# Mutational analysis of a minibinder against an HPt domain-containing protein

The target site asks a binder to cover nonpolar patches while accommodating the polar and charged side chains among them. It lies on the helices of an HPt domain-containing protein from Alteromonas aestuariivivens, and the binder is a 66-residue helical minibinder. All structures and binding changes are computed, not measured in a laboratory.

Target sequence: MLKQESTLKMAYVDRGFGLKQLNGDSQLQIRLFKKFHKEYITLEDDLRQCIQSGNYSRAHGYVHTLKGVCANLGCHTLFRLSDLLQTQLLSEQVEAETLKSFIDALDGTLKEINRLVCA

Starting binder: SLEEQLHRLEPLFDLLMRVEAETMDGGRAARRYRRLKRRFDRIARRARRTGEAPPPSEIVALVMNS

The two are predicted to dock like this:
Amino acid sequence: MLKQESTLKMAYVDRGFGLKQLNGDSQLQIRLFKKFHKEYITLEDDLRQCIQSGNYSRAHGYVHTLKGVCANLGCHTLFRLSDLLQTQLLSEQVEAETLKSFIDALDGTLKEINRLVCA
Amino acid sequence: SLEEQLHRLEPLFDLLMRVEAETMDGGRAARRYRRLKRRFDRIARRARRTGEAPPPSEIVALVMNS
Repeated sequence: MLKQESTLKMAYVDRGFGLKQLNGDSQLQIRLFKKFHKEYITLEDDLRQCIQSGNYSRAHGYVHTLKGVCANLGCHTLFRLSDLLQTQLLSEQVEAETLKSFIDALDGTLKEINRLVCA
Repeated sequence: SLEEQLHRLEPLFDLLMRVEAETMDGGRAARRYRRLKRRFDRIARRARRTGEAPPPSEIVALVMNS
């Protein structure tokens, strides 16, 4: 139970990859994760509002920035889905399935990050 | 590719700058951002000339040690 729970916490955040990017500075990594959580906890609502109002340019801006951050912090699933969603926002043809998958990954990433910073 | 690597470094630079800005007033944060942004841009220009992107740790050092 205890060993499995630790392993399951890494489904969305590749902690080793992110730590290597930061030259092993785990305290900096935690500060970056805290910033990520603070900045992106409202993103789902912000994105839905932009899409409902037809503001695809602003939605694209949010997702483009998130994609870059994910690449550095080791959030690989969210990175991949951000890349896909970004393309659909540029064509203004957002598939409901893509948006759902992106939101699920965002939620999972935020939950894992919260666990890492509260441990 | 070099341009892909450089495009990933800029969000890292910006994220680090935003974390550091939380501990200073807005005027100091803005001046520091302009100063370090110029240094970041010089690093990027050098990378384009040499064909070699710096490692992310160099950007970390730039922000954390300045």

At the start, binder helix 1 makes most of the contacts, with a smaller share from helix 3.

Round 1. P11->A and E20->A are made together in helix 1, where P11 rests on target G68 and E20 forms a salt bridge with target R31. The predicted interaction benefits greatly, and this variant becomes the running best. A11 contacts target G68 and V69, while A20 only grazes R31. Binder H7 gains a hydrogen bond to the target H64 backbone and binder R8 gains bonds to target Q21 and N72, although helix 3 loses contact with target Q21 and L22. Removing proline may regularize helix 1, but neither mutation is tested alone.

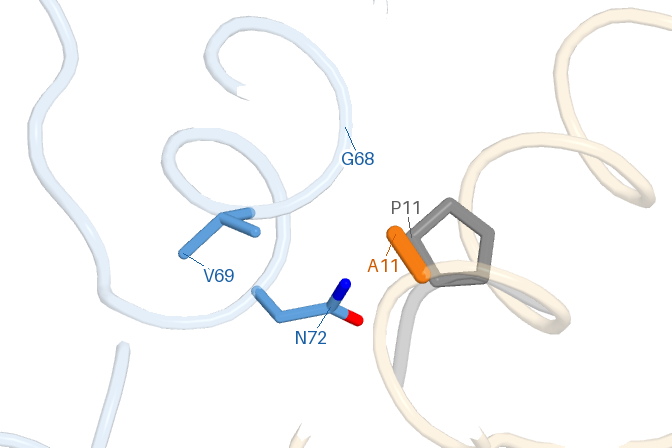
P11->A beside target G68, V69 and N72, with the old side chain gray, the new one orange and target residues blue. Only one of the repeated predictions is pictured each time, with dashes for its possible hydrogen bonds; the text counts only contacts that most of the models share.

Round 2. M24->L changes a loop residue that has no stable contact with the target. It appears to compromise predicted binding severely and is discarded. L24 also stays clear of the target, while binder E22 gains packing on target K35 and binder R8 loses its new hydrogen bonds. The local contacts do not explain the loss.

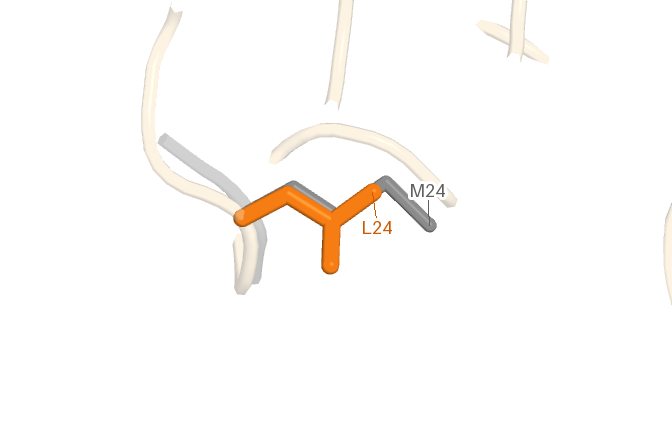
M24->L, with no target residue near enough to show.

Round 3. R18->Q replaces a helix 1 arginine that lies against target K35 and E39, forming a salt bridge with the latter. The modelled interaction is essentially undisturbed, and R18 stays. Q18 touches only K35, binder E4 gains a salt bridge with target K67, and binder L15 shifts onto target V69. The bridge to E39 seems dispensable with this polar replacement.

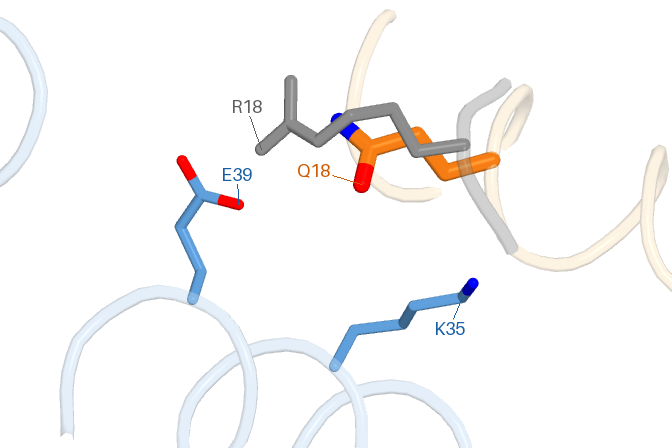
R18->Q beside target K35 and E39.

Round 4. L12->Q alters a helix 1 leucine that sits against target N72. The predicted effect on binding is strongly unfavorable, so L12 is retained. The variant cannot be placed reliably on the target, leaving no contacts to interpret. Burying a polar amide in place of leucine is a plausible cost.

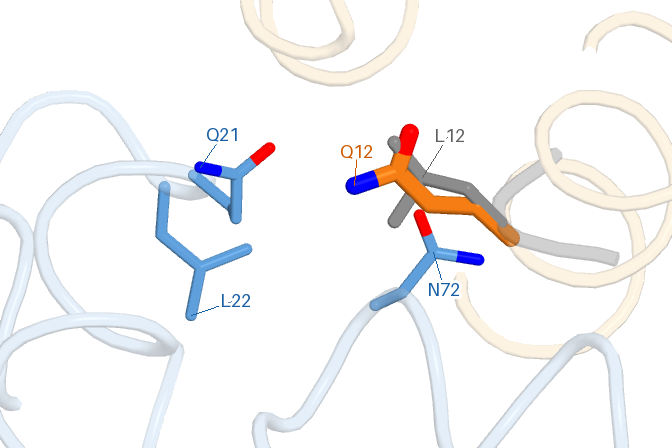
L12->Q with target Q21, L22 and N72.

Round 5. R8->E reverses a charge in helix 1, where arginine contacts target A71 and hydrogen-bonds to target Q21 and N72. The mutation favors predicted binding and joins the running best. E8 keeps the A71 contact and a backbone hydrogen bond with N72, but lacks arginine's other bonds. No new contact explains the gain, which may come from shedding arginine's bulk or positive charge.

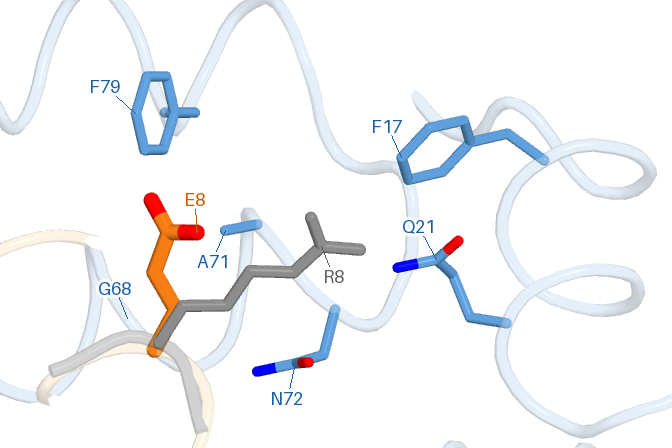
R8->E among target F17, Q21, G68, A71, N72 and F79.

Round 6. L16->A and A20->G shorten two helix 1 residues, the first resting on target L28 and L32 and the second grazing target R31. The computed interaction suffers greatly, and both mutations are dropped. A16 scarcely reaches L32, and G20 makes no lasting contact. Lost hydrophobic packing and a helix loosened by glycine could each contribute.

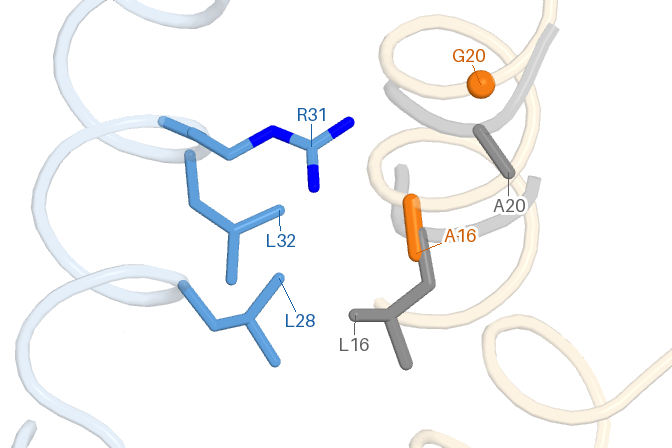
L16->A and A20->G facing target L28, R31 and L32.

Round 7. E4->R replaces a glutamate early in helix 1 that lightly touches target K67. It appears to weaken predicted binding, and E4 stays. R4 forms no stable contact, and its positive charge may be repelled by the lysine.

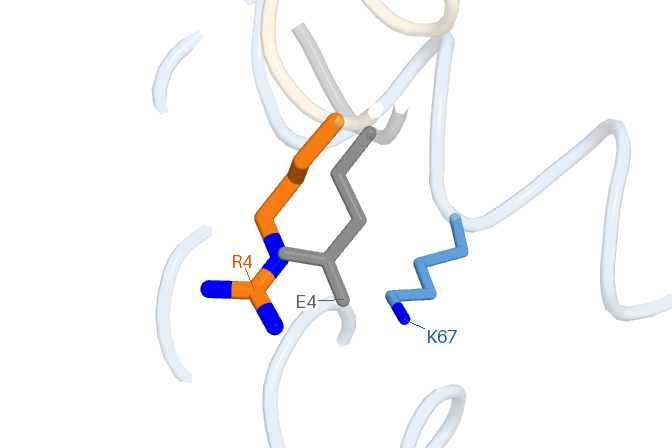
E4->R near target K67.

Round 8. E8->R and A20->D are combined, changing binder residues that meet target A71 and N72 and brush target R31, respectively. The modelled interaction is badly undermined, and neither is kept. The contacts at both positions are essentially unchanged. Restoring R8 undoes the gain of round 5, and aspartate, a poor helix former, may add to the loss.

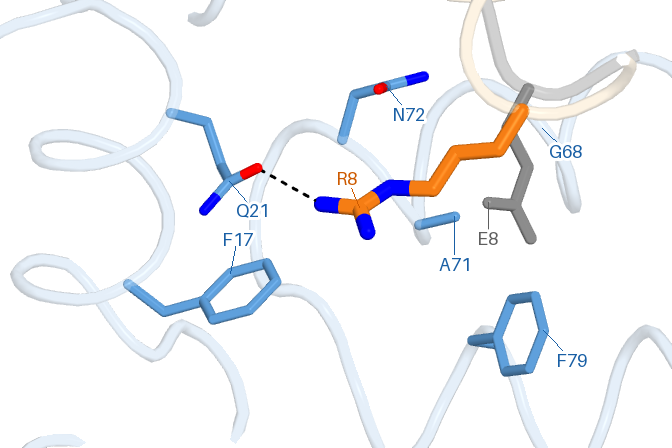
E8->R among target F17, Q21, G68, A71, N72 and F79.

Round 9. L12->W enlarges the binder side chain that lies on target N72. The prediction for binding is neutral, so the running best keeps leucine. W12 reaches target L22, L32 and L73 as well as N72, but binder A11 loses target V69 and binder L16 loses target L28. There seems to be room for a large nonpolar group, with its added packing offset elsewhere.

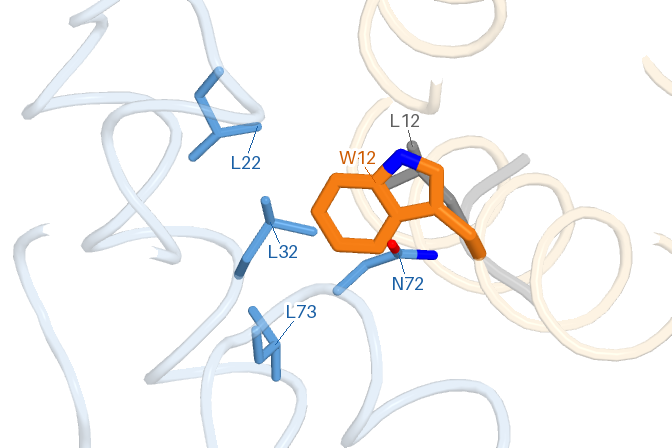
L12->W with target L22, L32, N72 and L73.

Round 10. V19->I adds one carbon to a helix 1 residue nestled among target R31, L32 and K35. It strongly disfavors predicted binding and is rejected. I19 retains R31 and L32 but loses K35, and binder R18 shifts its packing from target E39 to K35. This suggests a space closely fitted to valine.

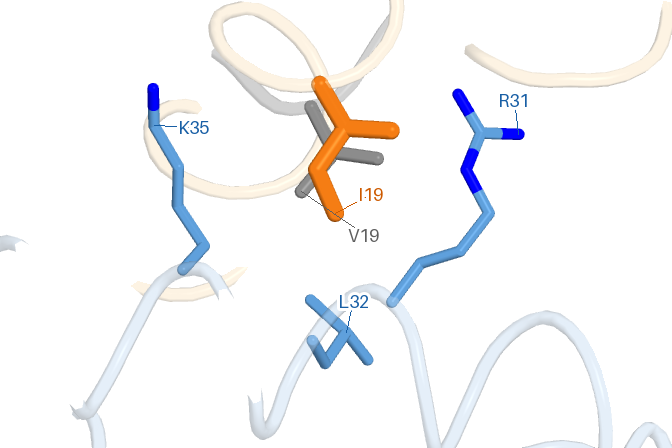
V19->I against target R31, L32 and K35.

Round 11. E22->L replaces the helix 1 glutamate that forms a salt bridge with target K35. The predicted interaction suffers heavily, and E22 is retained. The new leucine has no persistent target contact, so the lost charge pair is the likely cause.

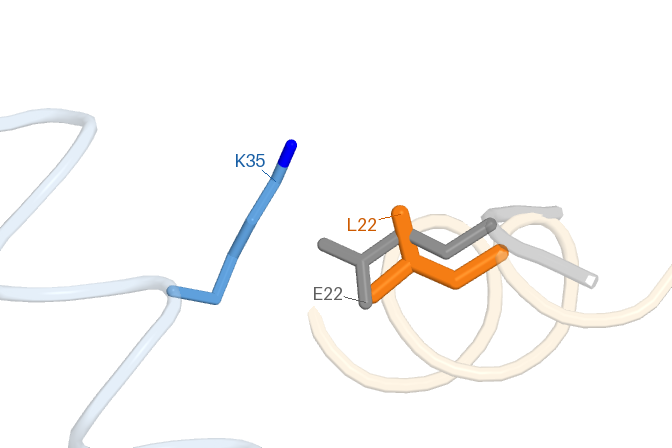
E22->L near target K35.

Round 12. M64->V shortens a helix 3 residue that leans on target L28. It appears neutral for computed binding and is not adopted. V64 only just reaches L28, which suggests that close packing from this position adds little.

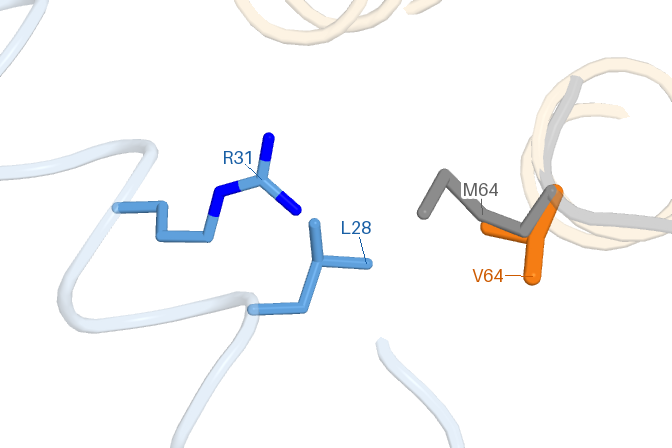
M64->V near target L28 and R31.

Round 13. R45->A removes a charge from helix 2, at a position with no regular target contact. The modelled interaction is undisturbed, and the running best is unchanged. A45 likewise stays off the target, consistent with a position outside the interface.

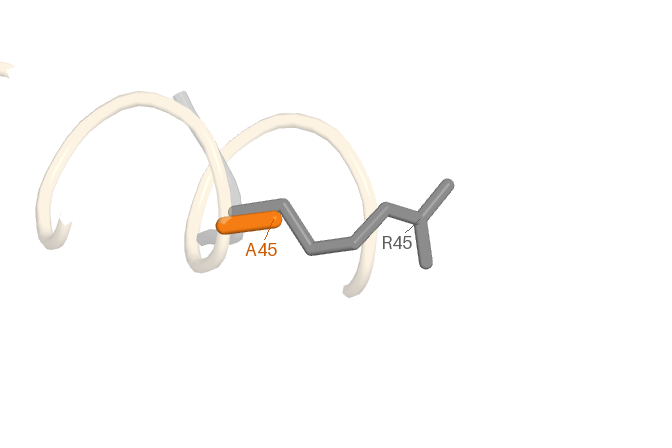
R45->A, with no target residue close enough to draw.

Round 14. R18->M puts a nonpolar chain in place of the binder arginine paired with target E39. The predicted effect on binding is unfavorable, and R18 remains. M18 lies against target K35 and E39 but cannot form a salt bridge. Since glutamine is tolerated in round 3, albeit in an earlier design, these charged neighbors may prefer a polar partner.

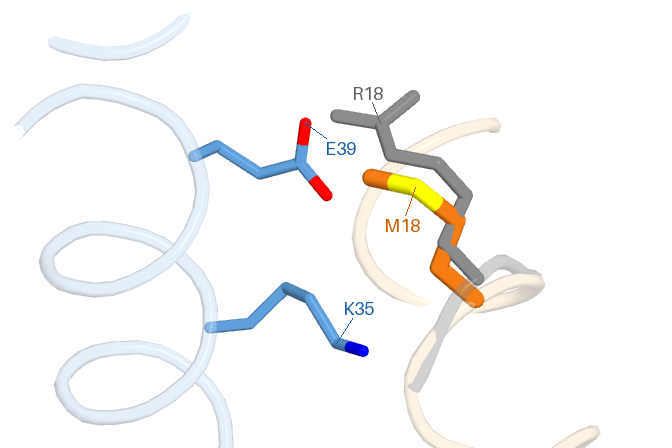
R18->M beside target K35 and E39.

Round 15. E8->R is paired with L15->F in helix 1, where E8 meets target A71 and N72 and L15 rests on target L32 and K35. The pair has a neutral influence on predicted binding and is not carried forward. R8 keeps the contacts of E8, and F15 adds target F36, V69 and L73, while binder H7 loses its hold on target H64. Because R8 alone is less favorable than E8, the broader aromatic packing probably compensates for it.

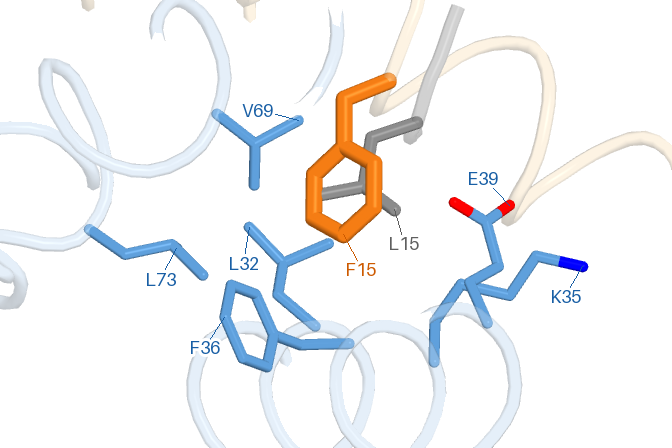
L15->F among target L32, K35, F36, E39, V69 and L73.

Round 16. E8->N substitutes a neutral amide for the binder glutamate next to target A71 and N72. The computed interaction is essentially unaffected, and E8 stays. N8 makes the same contacts, and binder E4 gains a salt bridge with target K67. The benefit in round 5 thus seems to owe more to removing arginine than to adding negative charge.

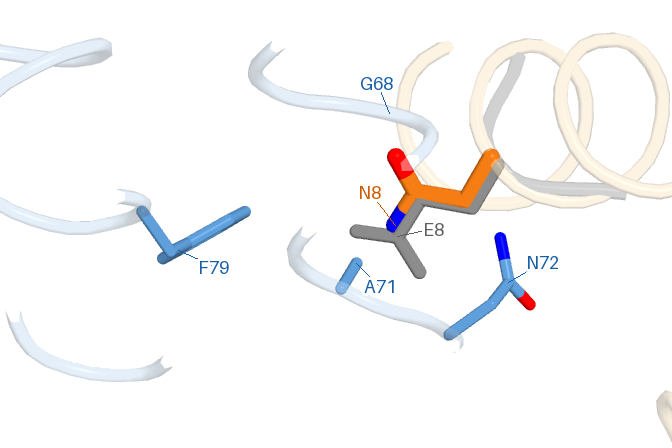
E8->N beside target G68, A71, N72 and F79.

Round 17. H7->Q and L12->R are made together in helix 1. H7 lies against target H64 and hydrogen-bonds to its backbone and side chain, while L12 contacts target N72. The pair appears to compromise predicted binding severely and is discarded. Q7 has no stable contact, R12 hydrogen-bonds to target N72 and the target Q21 backbone, and binder A11, L15 and R18 each lose a packing partner. Either the missing histidine or a charge at position 12 could be responsible, the latter in keeping with round 4.

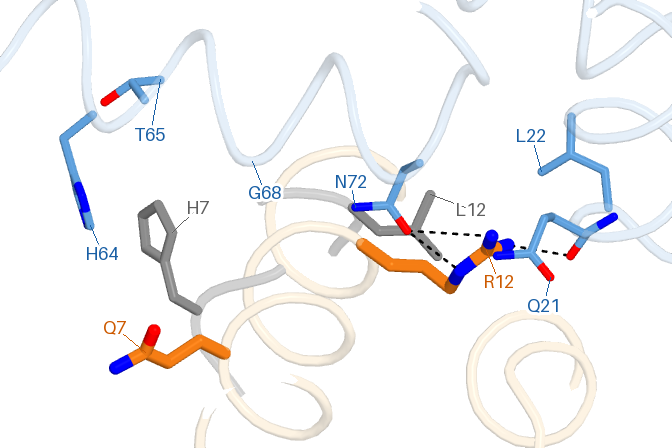
L12->R and H7->Q with target Q21, L22, H64, T65, G68 and N72.

The best design overall comes from round 5 and carries R8->E, P11->A and E20->A. It is predicted to bind far better than the start, with a confidently modelled interface.

Final binder: SLEEQLHELEALFDLLMRVAAETMDGGRAARRYRRLKRRFDRIARRARRTGEAPPPSEIVALVMNS

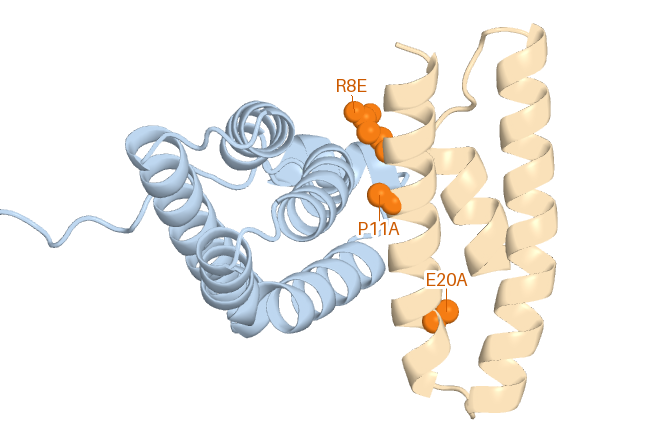
The final complex, with the target pale blue, the binder pale orange and side chains that differ from the start as orange spheres.

The predictions favor an interface carried by binder helix 1, with a nonpolar center. A11 fits over target G68 and V69, position 12 takes leucine or tryptophan, and L15, L16 and V19 gather around target L32. Phenylalanine may also suit position 15. Polar residues flank this center: binder H7 bonds to target H64, binder E22 pairs with target K35, and arginine or glutamine serves at position 18. Position 8 does better with glutamate or asparagine than with arginine.

In the binder, the predictions argue against polar residues at position 12, isoleucine at 19, nonpolar replacements at 18 and 22, arginine at 4 and leucine at loop position 24. Alanine at 16, glutamine at 7 and glycine or aspartate at 20 are also suspect, although they are tested only in paired mutations.